Target, ladderlectin from Percomorphaceae fish (possibly one domain of it): MRALGVSLVLGSLLTLSRAAPLYPINNNNNNNNNNNNNGSLSRSSGLCEYERDRRPPAAGSFRPRCDAYGNFLPQQCWAPSGYCWCVNTLTGEDVPHSSRPMGGGAPSDCGDEFYCPDRWSLFGHHCFVFIDSRKTWTEAEGYCLFEDANLAAAHGPEENRFLQALTRGDSHEFPVSWIGGYDAIHMNNWMWTDGSRFDYENWAVDYEPRRAQSCLKMNYGYQKKWINSHCNGSLPFICAKMVDLHLA

Starting design, a 66-residue minibinder: MSAFERTRRLVLRYGERLAERYPDDPDFQAALRRAARLLEGIDDPVLFLGIFSDAMNQFRAKVRRR

This is the structural model for those sequences.
Amino acid sequence: MRALGVSLVLGSLLTLSRAAPLYPINNNNNNNNNNNNNGSLSRSSGLCEYERDRRPPAAGSFRPRCDAYGNFLPQQCWAPSGYCWCVNTLTGEDVPHSSRPMGGGAPSDCGDEFYCPDRWSLFGHHCFVFIDSRKTWTEAEGYCLFEDANLAAAHGPEENRFLQALTRGDSHEFPVSWIGGYDAIHMNNWMWTDGSRFDYENWAVDYEPRRAQSCLKMNYGYQKKWINSHCNGSLPFICAKMVDLHLA
Amino acid sequence: MSAFERTRRLVLRYGERLAERYPDDPDFQAALRRAARLLEGIDDPVLFLGIFSDAMNQFRAKVRRR
């Protein structure tokens, strides 16, 4: 009964939101983005096991540690070197500057104590899932909302490569996909639907802000970068949510 | 039905689901009131959903800190 009161207030207020829209004001944000997204080595489930098993078990050979799905564990250690480090769980690529001596008691912040729901993939403090079902941008964000998630954000080149690897199909294709960037509030002032700061950019060379092309898609063009797009197109998409730390 | 109307209905359904999940939650009620104010006069579906999503993320962040 109490929940119905809140829902009725929300419904009433949203029904009244039909006043004339305000015009967009300014945008001149043109941050150049020179991140070099080298091709992802990600494949379907099992890449870690493939890499592990093609290496000899002999002493002094490094063999990666794998999870139950055949992905890389976030933290890798190699006893002969005396070091542990973080990796991209889909590609096995090392995270730069993440090496730490074994037995120091302070593990690198790889997020290896975090867990994701079944079929979601861990990177940092977020769980991600690729939805190979074509939806418009608003439908895709809506789907993610019902999963307690948002369309994914990317905050660095390693995270961007992880997202790209996540979209990879069995035929090694990287389909153009929705992520959570939009500039509909102010043209050329990009925001993420998850409310995080838009602090990383991966724009294609032919990116140009345009009215009505307010949604961000990834894997565009030969270089598989970002471009703005009309939001009505139907694309597959990535949802992201923060890990549910220490909760059952 | 227009893209805006479809988006508005999706937002309402999600809001109702959260209201059932967080009954009598003052942070949720405040997030809803803030969203309703910011959404007044908005008839663009992308802008509408973006503003709503931001308000719900602020609420979800508060819940995670509990």
């Amino acid at each position: 009964m109490r929940a119905l009161g809140v829902s009725l207030v929300l419904g009433s207020l949203l029904t009244l939101s039909r006043a004339a829209p305000l015009y967009p004001i300014n945008n001149n944000n043109n941050n150049n983005n020179n991140n070099n997204n080298n091709g992802s080595l990600s494949r379907s489930s099992g890449l870690c096991e493939y890499e592990r098993d093609r290496r000899p078990p002999a002493a002094g050979s490094f063999r990666p540690r794998c999870d139950a799905y055949g992905n890389f564990l976030p933290q890798q250690c190699w006893a002969p070197s005396g070091y542990c480090w973080c990796v991209n769980t889909l590609t096995g690529e090392d995270v730069p500057h993440s090496s730490r001596p074994m037995g120091g008691g302070a593990p690198s912040d790889c997020g290896d104590e975090f867990y994701c729901p079944d079929r979601w993939s861990l990177f940092g403090h977020h769980c991600f899932v690729f939805i190979d079902s074509r939806k418009t941008w608003t439908e895709a964000e809506g789907y993610c909302l019902f999963e307690d998630a948002n369309l994914a954000a990317a905050h660095g080149p390693e995270e961007n490569r992880f997202l790209q690897a996540l979209t990879r199909g069995d035929s090694h294709e990287f389909p153009v996909s929705w992520i959570g960037g939009y500039d509909a509030i102010h043209m050329n002032n990009w925001m993420w639907t998850d409310g995080s700061r838009f602090d990383y950019e991966n724009w294609a060379v032919d990116y140009e802000p345009r009215r009505a092309q307010s949604c961000l898609k990834m894997n565009y063009g030969y270089q598989k970068k970002w471009i703005n797009s009309h939001c009505n197109g139907s694309l597959p998409f990535i949802c992201a949510k923060m890990v549910d730390l220490h909760l059952a | 039905m227009s893209a805006f109307e479809r988006t508005r209905r999706l937002v309402l359904r999600y809001g109702e689901r959260l209201a059932e999940r967080y009954p009598d939650d003052p942070d949720f009620q405040a997030a809803l009131r803030r969203a309703a104010r910011l959404l007044e006069g908005i008839d663009d579906p992308v802008l509408f959903l973006g503003i709503f999503s931001d308000a719900m993320n602020q609420f979800r962040a508060k819940v995670r800190r509990r």

The binder's third helix lies along a site that includes target W137, T138, E141, Y182, A184 and I185. Its first helix meets target G142, L145 and F146, and joins the second in touching the target's N-terminal segment. Every structure and binding outcome here is computed, not measured. Changes always refer to binder residues.

## Step 1: A19K

Is A19K something I'd regret ordering, binding-wise?

Prediction: No, it improves binding.

In the first helix, A19 rests against target V6. Lysine instead reaches target L13 and hydrogen-bonds to the backbone of target S12. Its length and polar tip may help, though the binder also shifts and trades other contacts. A19K enters the running best.

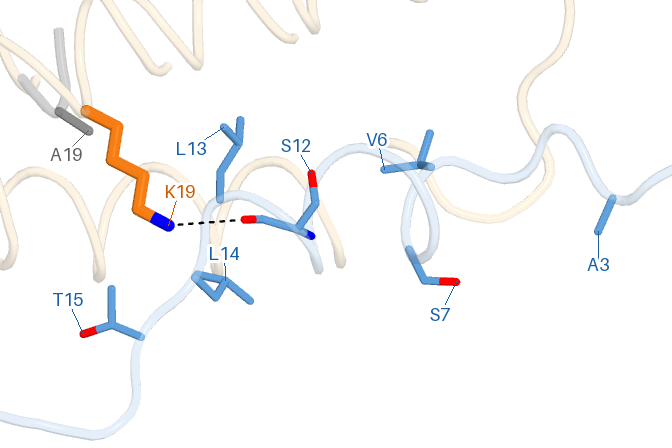
A19K near target V6, S12 and L13, with the old side chain gray, the new one orange and target residues blue. Dashes in these pictures mark polar contacts in a single prediction; the description keeps to bonds found in a majority of the models.

## Step 2: L12S and D54N

How do L12S and D54N affect affinity for the target?

Prediction: Affinity decreases sharply.

Binder L12 sits against target V9 and L13, which the small, polar serine only grazes. In the third helix, N54 stays as marginal to target T193 and G195 as aspartate is. Binder K19 also loses its contacts. Lost hydrophobic packing is a plausible cause, but the changes are not tested separately. Both are dropped.

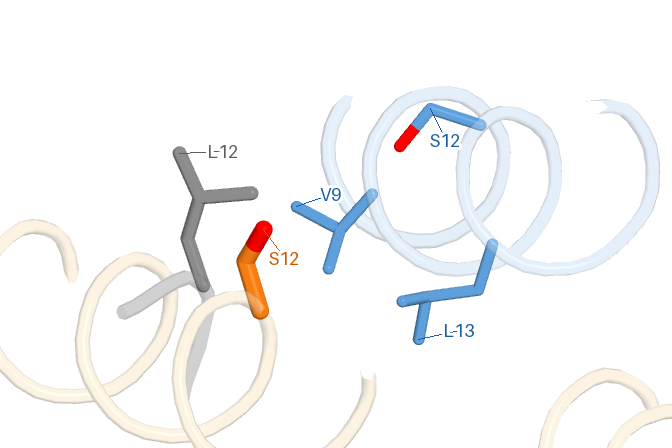
L12S with target V9, S12 and L13.

## Step 3: Y14K

What is the expected affinity change for Y14K?

Prediction: A large decrease.

Y14, in the first helix, covers target L145 and F146, while lysine keeps only L145. As the binder moves, its R17 loses packing against target F146 and its R21 loses a salt bridge to target D148. A broad ring seems to suit this hydrophobic patch better than a flexible, charged chain. Tyrosine stays.

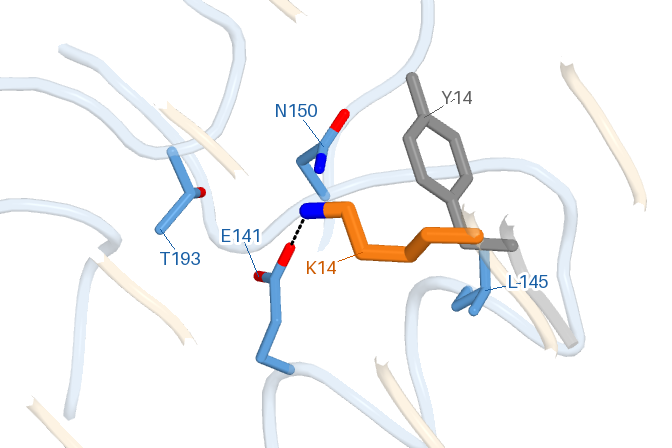
Y14K near target E141 and L145, with the old binder overlaid on the new pose.

## Step 4: G15S and D54Q

What's the binding outcome of G15S with D54Q?

Prediction: An improvement.

Position 15 only brushes the target's N-terminal segment either way. Q54 settles against target G195, perhaps through a reach that aspartate and asparagine lack. The binder adjusts, bringing its F52 onto target L145 and giving up the K19 hydrogen bond. Neither change can claim the gain alone, and both carry forward.

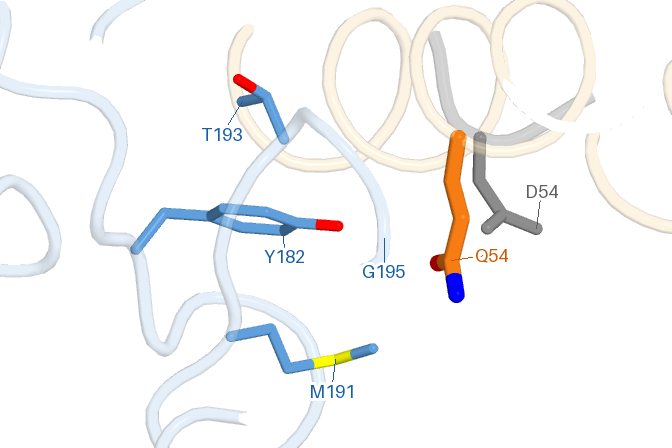
D54Q with target Y182, M191, T193 and G195.

## Step 5: L49F and I51Y

Is L49F with I51Y beneficial, detrimental or neutral?

Prediction: Strongly detrimental.

Both larger third-helix residues touch more of the target: F49 adds L145 to the leucine's partners, T138 and E141, and Y51 firms up a faint contact with I185. Yet binder V46 loses target Y182, binder F52 loses target L145, and binder S53 loses its hydrogen bond to target E141. The added bulk may unseat the helix. Neither change is kept.

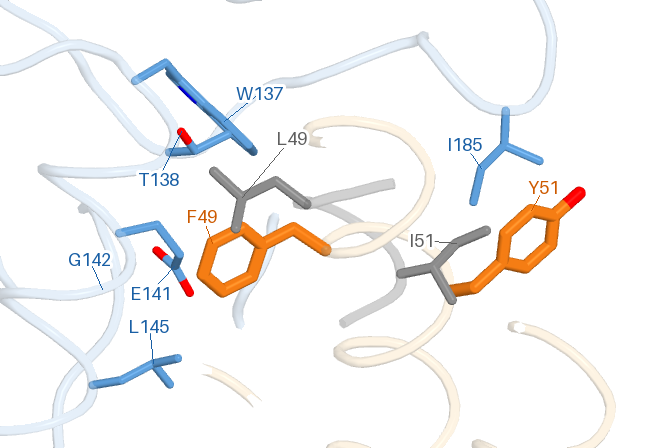
L49F and I51Y with target T138, E141, L145 and I185.

## Step 6: R17F and L39M

If we introduce R17F and L39M, should we expect the binder to improve?

Prediction: Yes, improvement expected.

R17 lies against target F146 and hydrogen-bonds to its backbone. Phenylalanine keeps only the packing, pairing one ring with another. Position 39, in the second helix, makes no lasting contact either way. Binder R60 gains contact with target D148 and a hydrogen bond to the backbone of target A149, while the binder's R21 salt bridge disappears. Credit cannot be divided, and both changes join the running best.

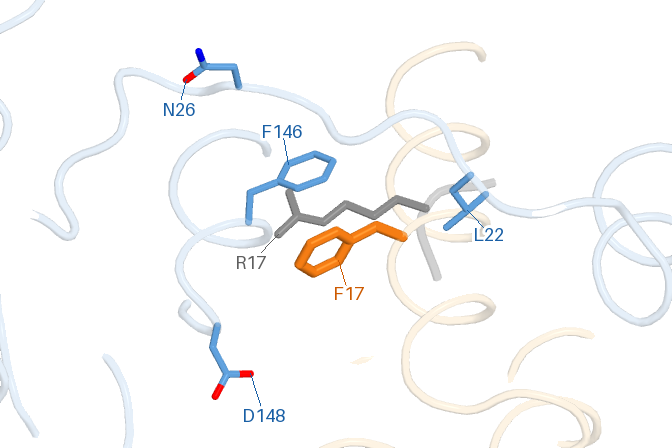
R17F with target L22, F146 and D148.

## Step 7: D24V

Would I regret ordering D24V, binding-wise?

Prediction: Not really; binding is essentially unchanged.

Neither aspartate nor valine at this loop position holds on to the target, which probably explains why removing the charge matters so little. D24 remains.

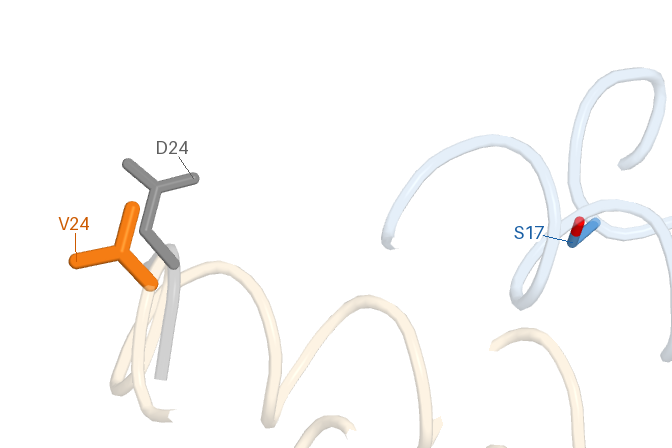
D24V with target S17.

## Step 8: R8Q and L49R

What do R8Q and L49R do to affinity?

Prediction: Affinity falls steeply.

The binder adopts a different pose altogether. Q8 touches target V9, where arginine has no regular partner. R49 abandons the leucine's place at target T138 and E141, forming salt bridges with target E51 and E93 and a hydrogen bond to the backbone of target T91. Attractive new bonds may not repay losing the original seat. Both changes are discarded.

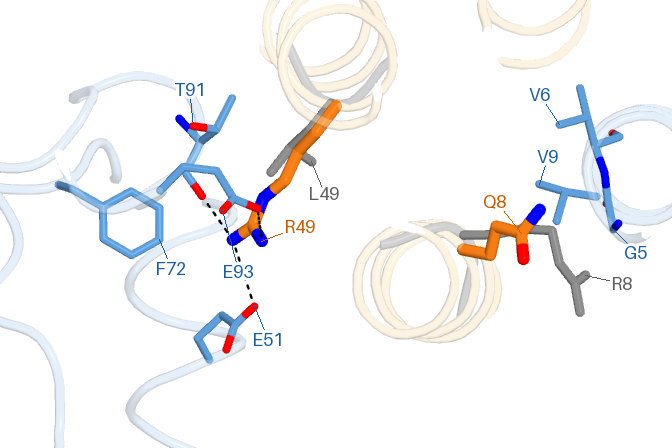
L49R and R8Q with target V9, E51, T91 and E93, the old binder overlaid on the new pose.

## Step 9: L10V

What affinity change is expected for L10V?

Prediction: None to speak of.

Binder L10 spans target G142 and F146, whereas the shorter valine just skims G142. The binder's R21 regains its salt bridge to target D148, possibly offsetting the loss. The running best keeps leucine.

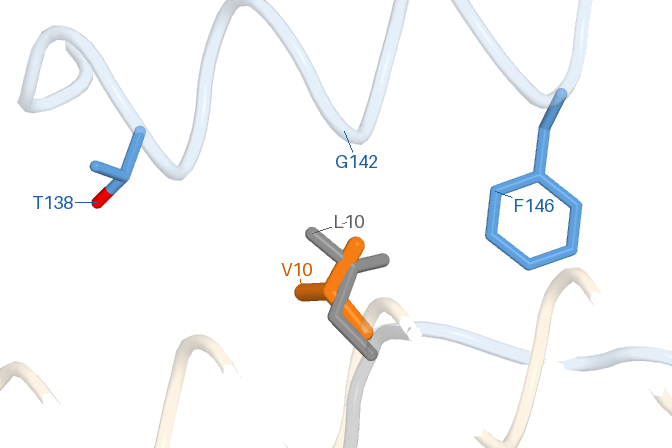
L10V with target T138, G142 and F146.

## Step 10: G41M and S53W

How does binding turn out with G41M and S53W?

Prediction: A large reduction.

Loop position 41 stays out of the interface. W53 retains the serine's hydrogen bond to target E141 and adds contact with target L145 and T193, but binder F17, V46 and Q54 lose target F146, Y182 and G195, respectively. Tryptophan may be too big here, although replacing a flexible loop glycine could also hurt. Neither change survives.

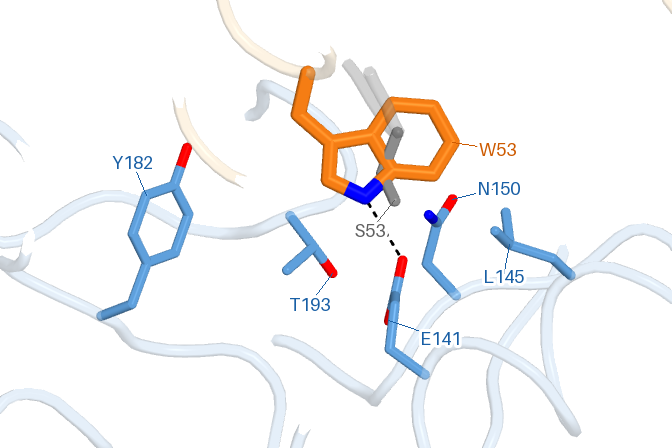
S53W with target E141, L145 and T193.

## Step 11: L12F and L47M

Which label fits L12F with L47M: beneficial, detrimental or neutral?

Prediction: Neutral.

Methionine, similarly hydrophobic, preserves binder L47's contacts with target A184 and I185. F12 lets go of target L13 at no evident cost, so that contact alone seems unlikely to explain step 2. The running best stands.

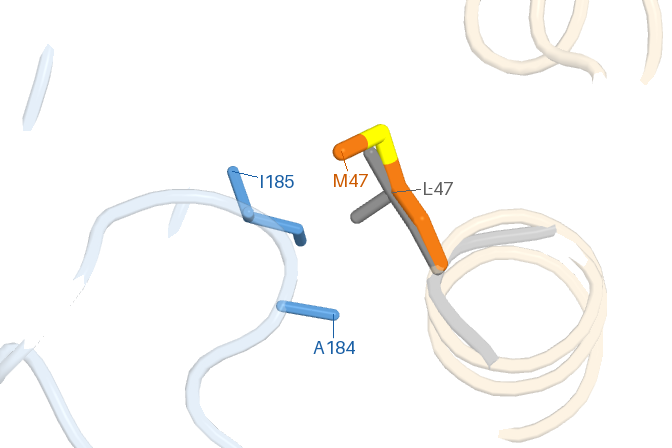
L47M with target A184 and I185, the old binder overlaid on the new pose.

## Step 12: E16L and V46A

Should we expect E16L and V46A to improve the binder?

Prediction: No, expect no meaningful change.

Position 16 remains at the fringe of the target's N-terminal segment. V46, in the third helix, nestles among target W137, Y182, A184, C215 and C231, and alanine keeps only W137. The contacts do not explain why so much loss is tolerated. Neither change is adopted.

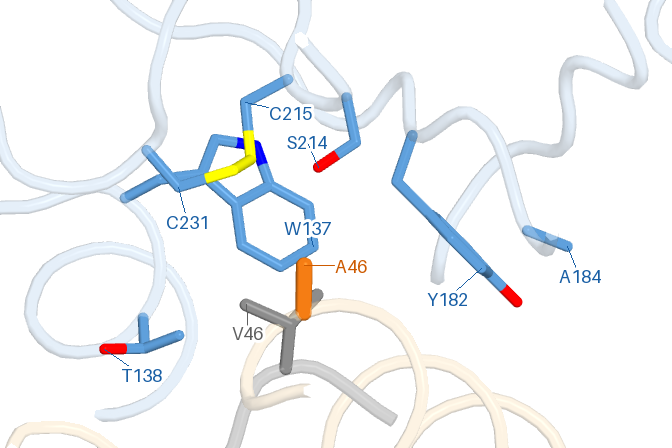
V46A with target W137, Y182, A184, C215 and C231.

## Step 13: F17A and F52Y

Are F17A and F52Y changes I'd regret ordering?

Prediction: Not really; binding stays about level.

A17 gives up target F146, while Y52 keeps a ring against target L145. Binder Y14 and R21 gain polar bonds to target D148, which may compensate. The ring at 17 thus looks dispensable, at least in this pairing. Both phenylalanines stay.

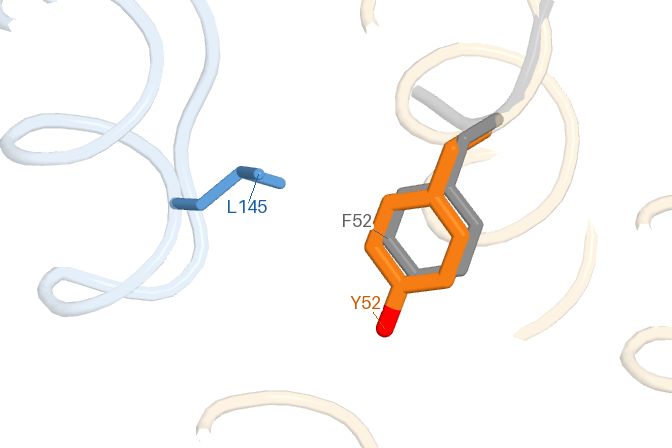
F52Y with target L145.

## Step 14: D24S and F52M

What effect do D24S and F52M have on affinity?

Prediction: Affinity decreases.

Position 24 again has no lasting partner. M52 loses target L145, which both phenylalanine and tyrosine reach. Since valine is tolerated at 24, the missing ring is the likelier cause, though serine is not tested alone. The pair is set aside.

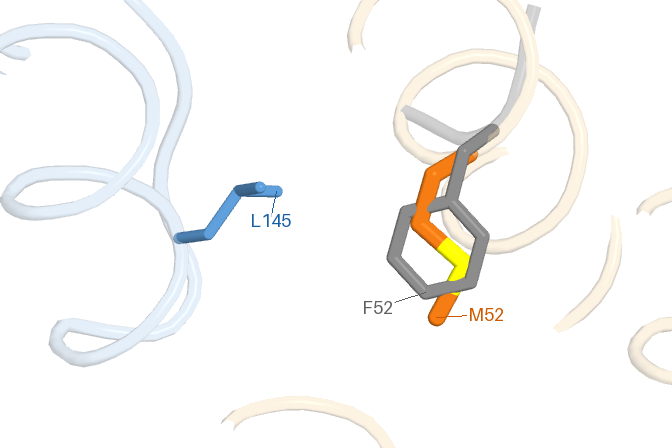
F52M with target L145.

## Step 15: R8A and L10I

What is the expected affinity change for R8A with L10I?

Prediction: Next to none.

A8 brushes target V9, and I10 trades the leucine's firm contact with target G142 and F146 for light touches on target T138, E139 and G142. New first-helix contacts with the target's N-terminal segment may balance this. The running best is unchanged.

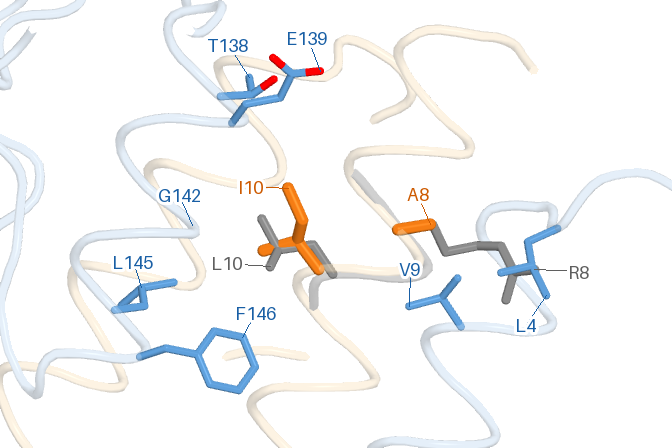
L10I and R8A with target V9, T138, G142 and F146.

## Step 16: E16I and V46R

What's the binding outcome of E16I with V46R?

Prediction: A reduction.

I16 loses the glutamate's faint target contact. R46 keeps target Y182, C215 and C231, adds S214 and hydrogen-bonds to the backbone of D183, but loses W137 and A184. Alanine is tolerated here, so bulk or charge in a largely hydrophobic pocket seems a likelier problem than lost packing, although E16I may contribute. Neither change is retained.

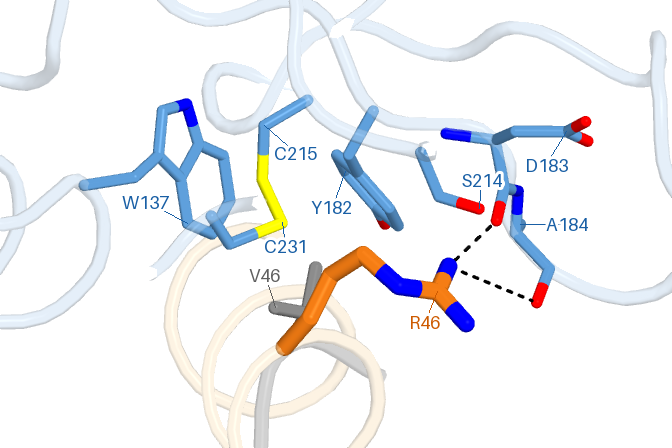
V46R with target W137, Y182, D183 and C231.

## What the target wants

The best design combines G15S, R17F, A19K, L39M and D54Q, and is predicted to bind far better than the start, with a confidently modelled interface: MSAFERTRRLVLRYSEFLKERYPDDPDFQAALRRAARLMEGIDDPVLFLGIFSQAMNQFRAKVRRR

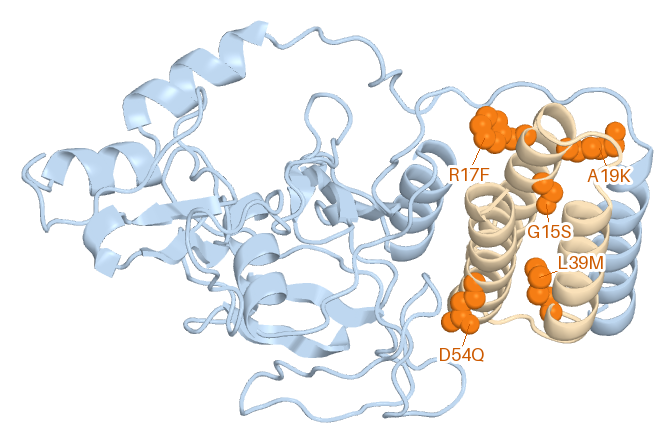
The final complex, with the target pale blue, the binder pale orange and side chains that differ from the start as orange spheres.

The predictions favor aromatic rings at binder positions 14 and 52, against the hydrophobic patch around target L145. Binder L10 and F17 also cover target F146 but appear more forgiving. Along the third helix, they favor a small hydrophobic residue at 46 beside target W137, leucine at 49 against target T138 and E141, and leucine or methionine at 47 against target A184 and I185.

Polar binder residues complete the modelled interface: S53 bonds to target E141, Q54 meets target G195, N57 bonds to the backbone of target D194, and R60 bonds to target A149 and N150. N57 and R60 are never varied, so their importance is untested.

The predictions argue against lysine at 14 and, less cleanly because the changes come in pairs, against serine at 12, arginine at 46 or 49, bulky rings at 49, 51 or 53, and methionine at 52. Above all, they favor keeping the third helix seated over adding contacts that displace its neighbors.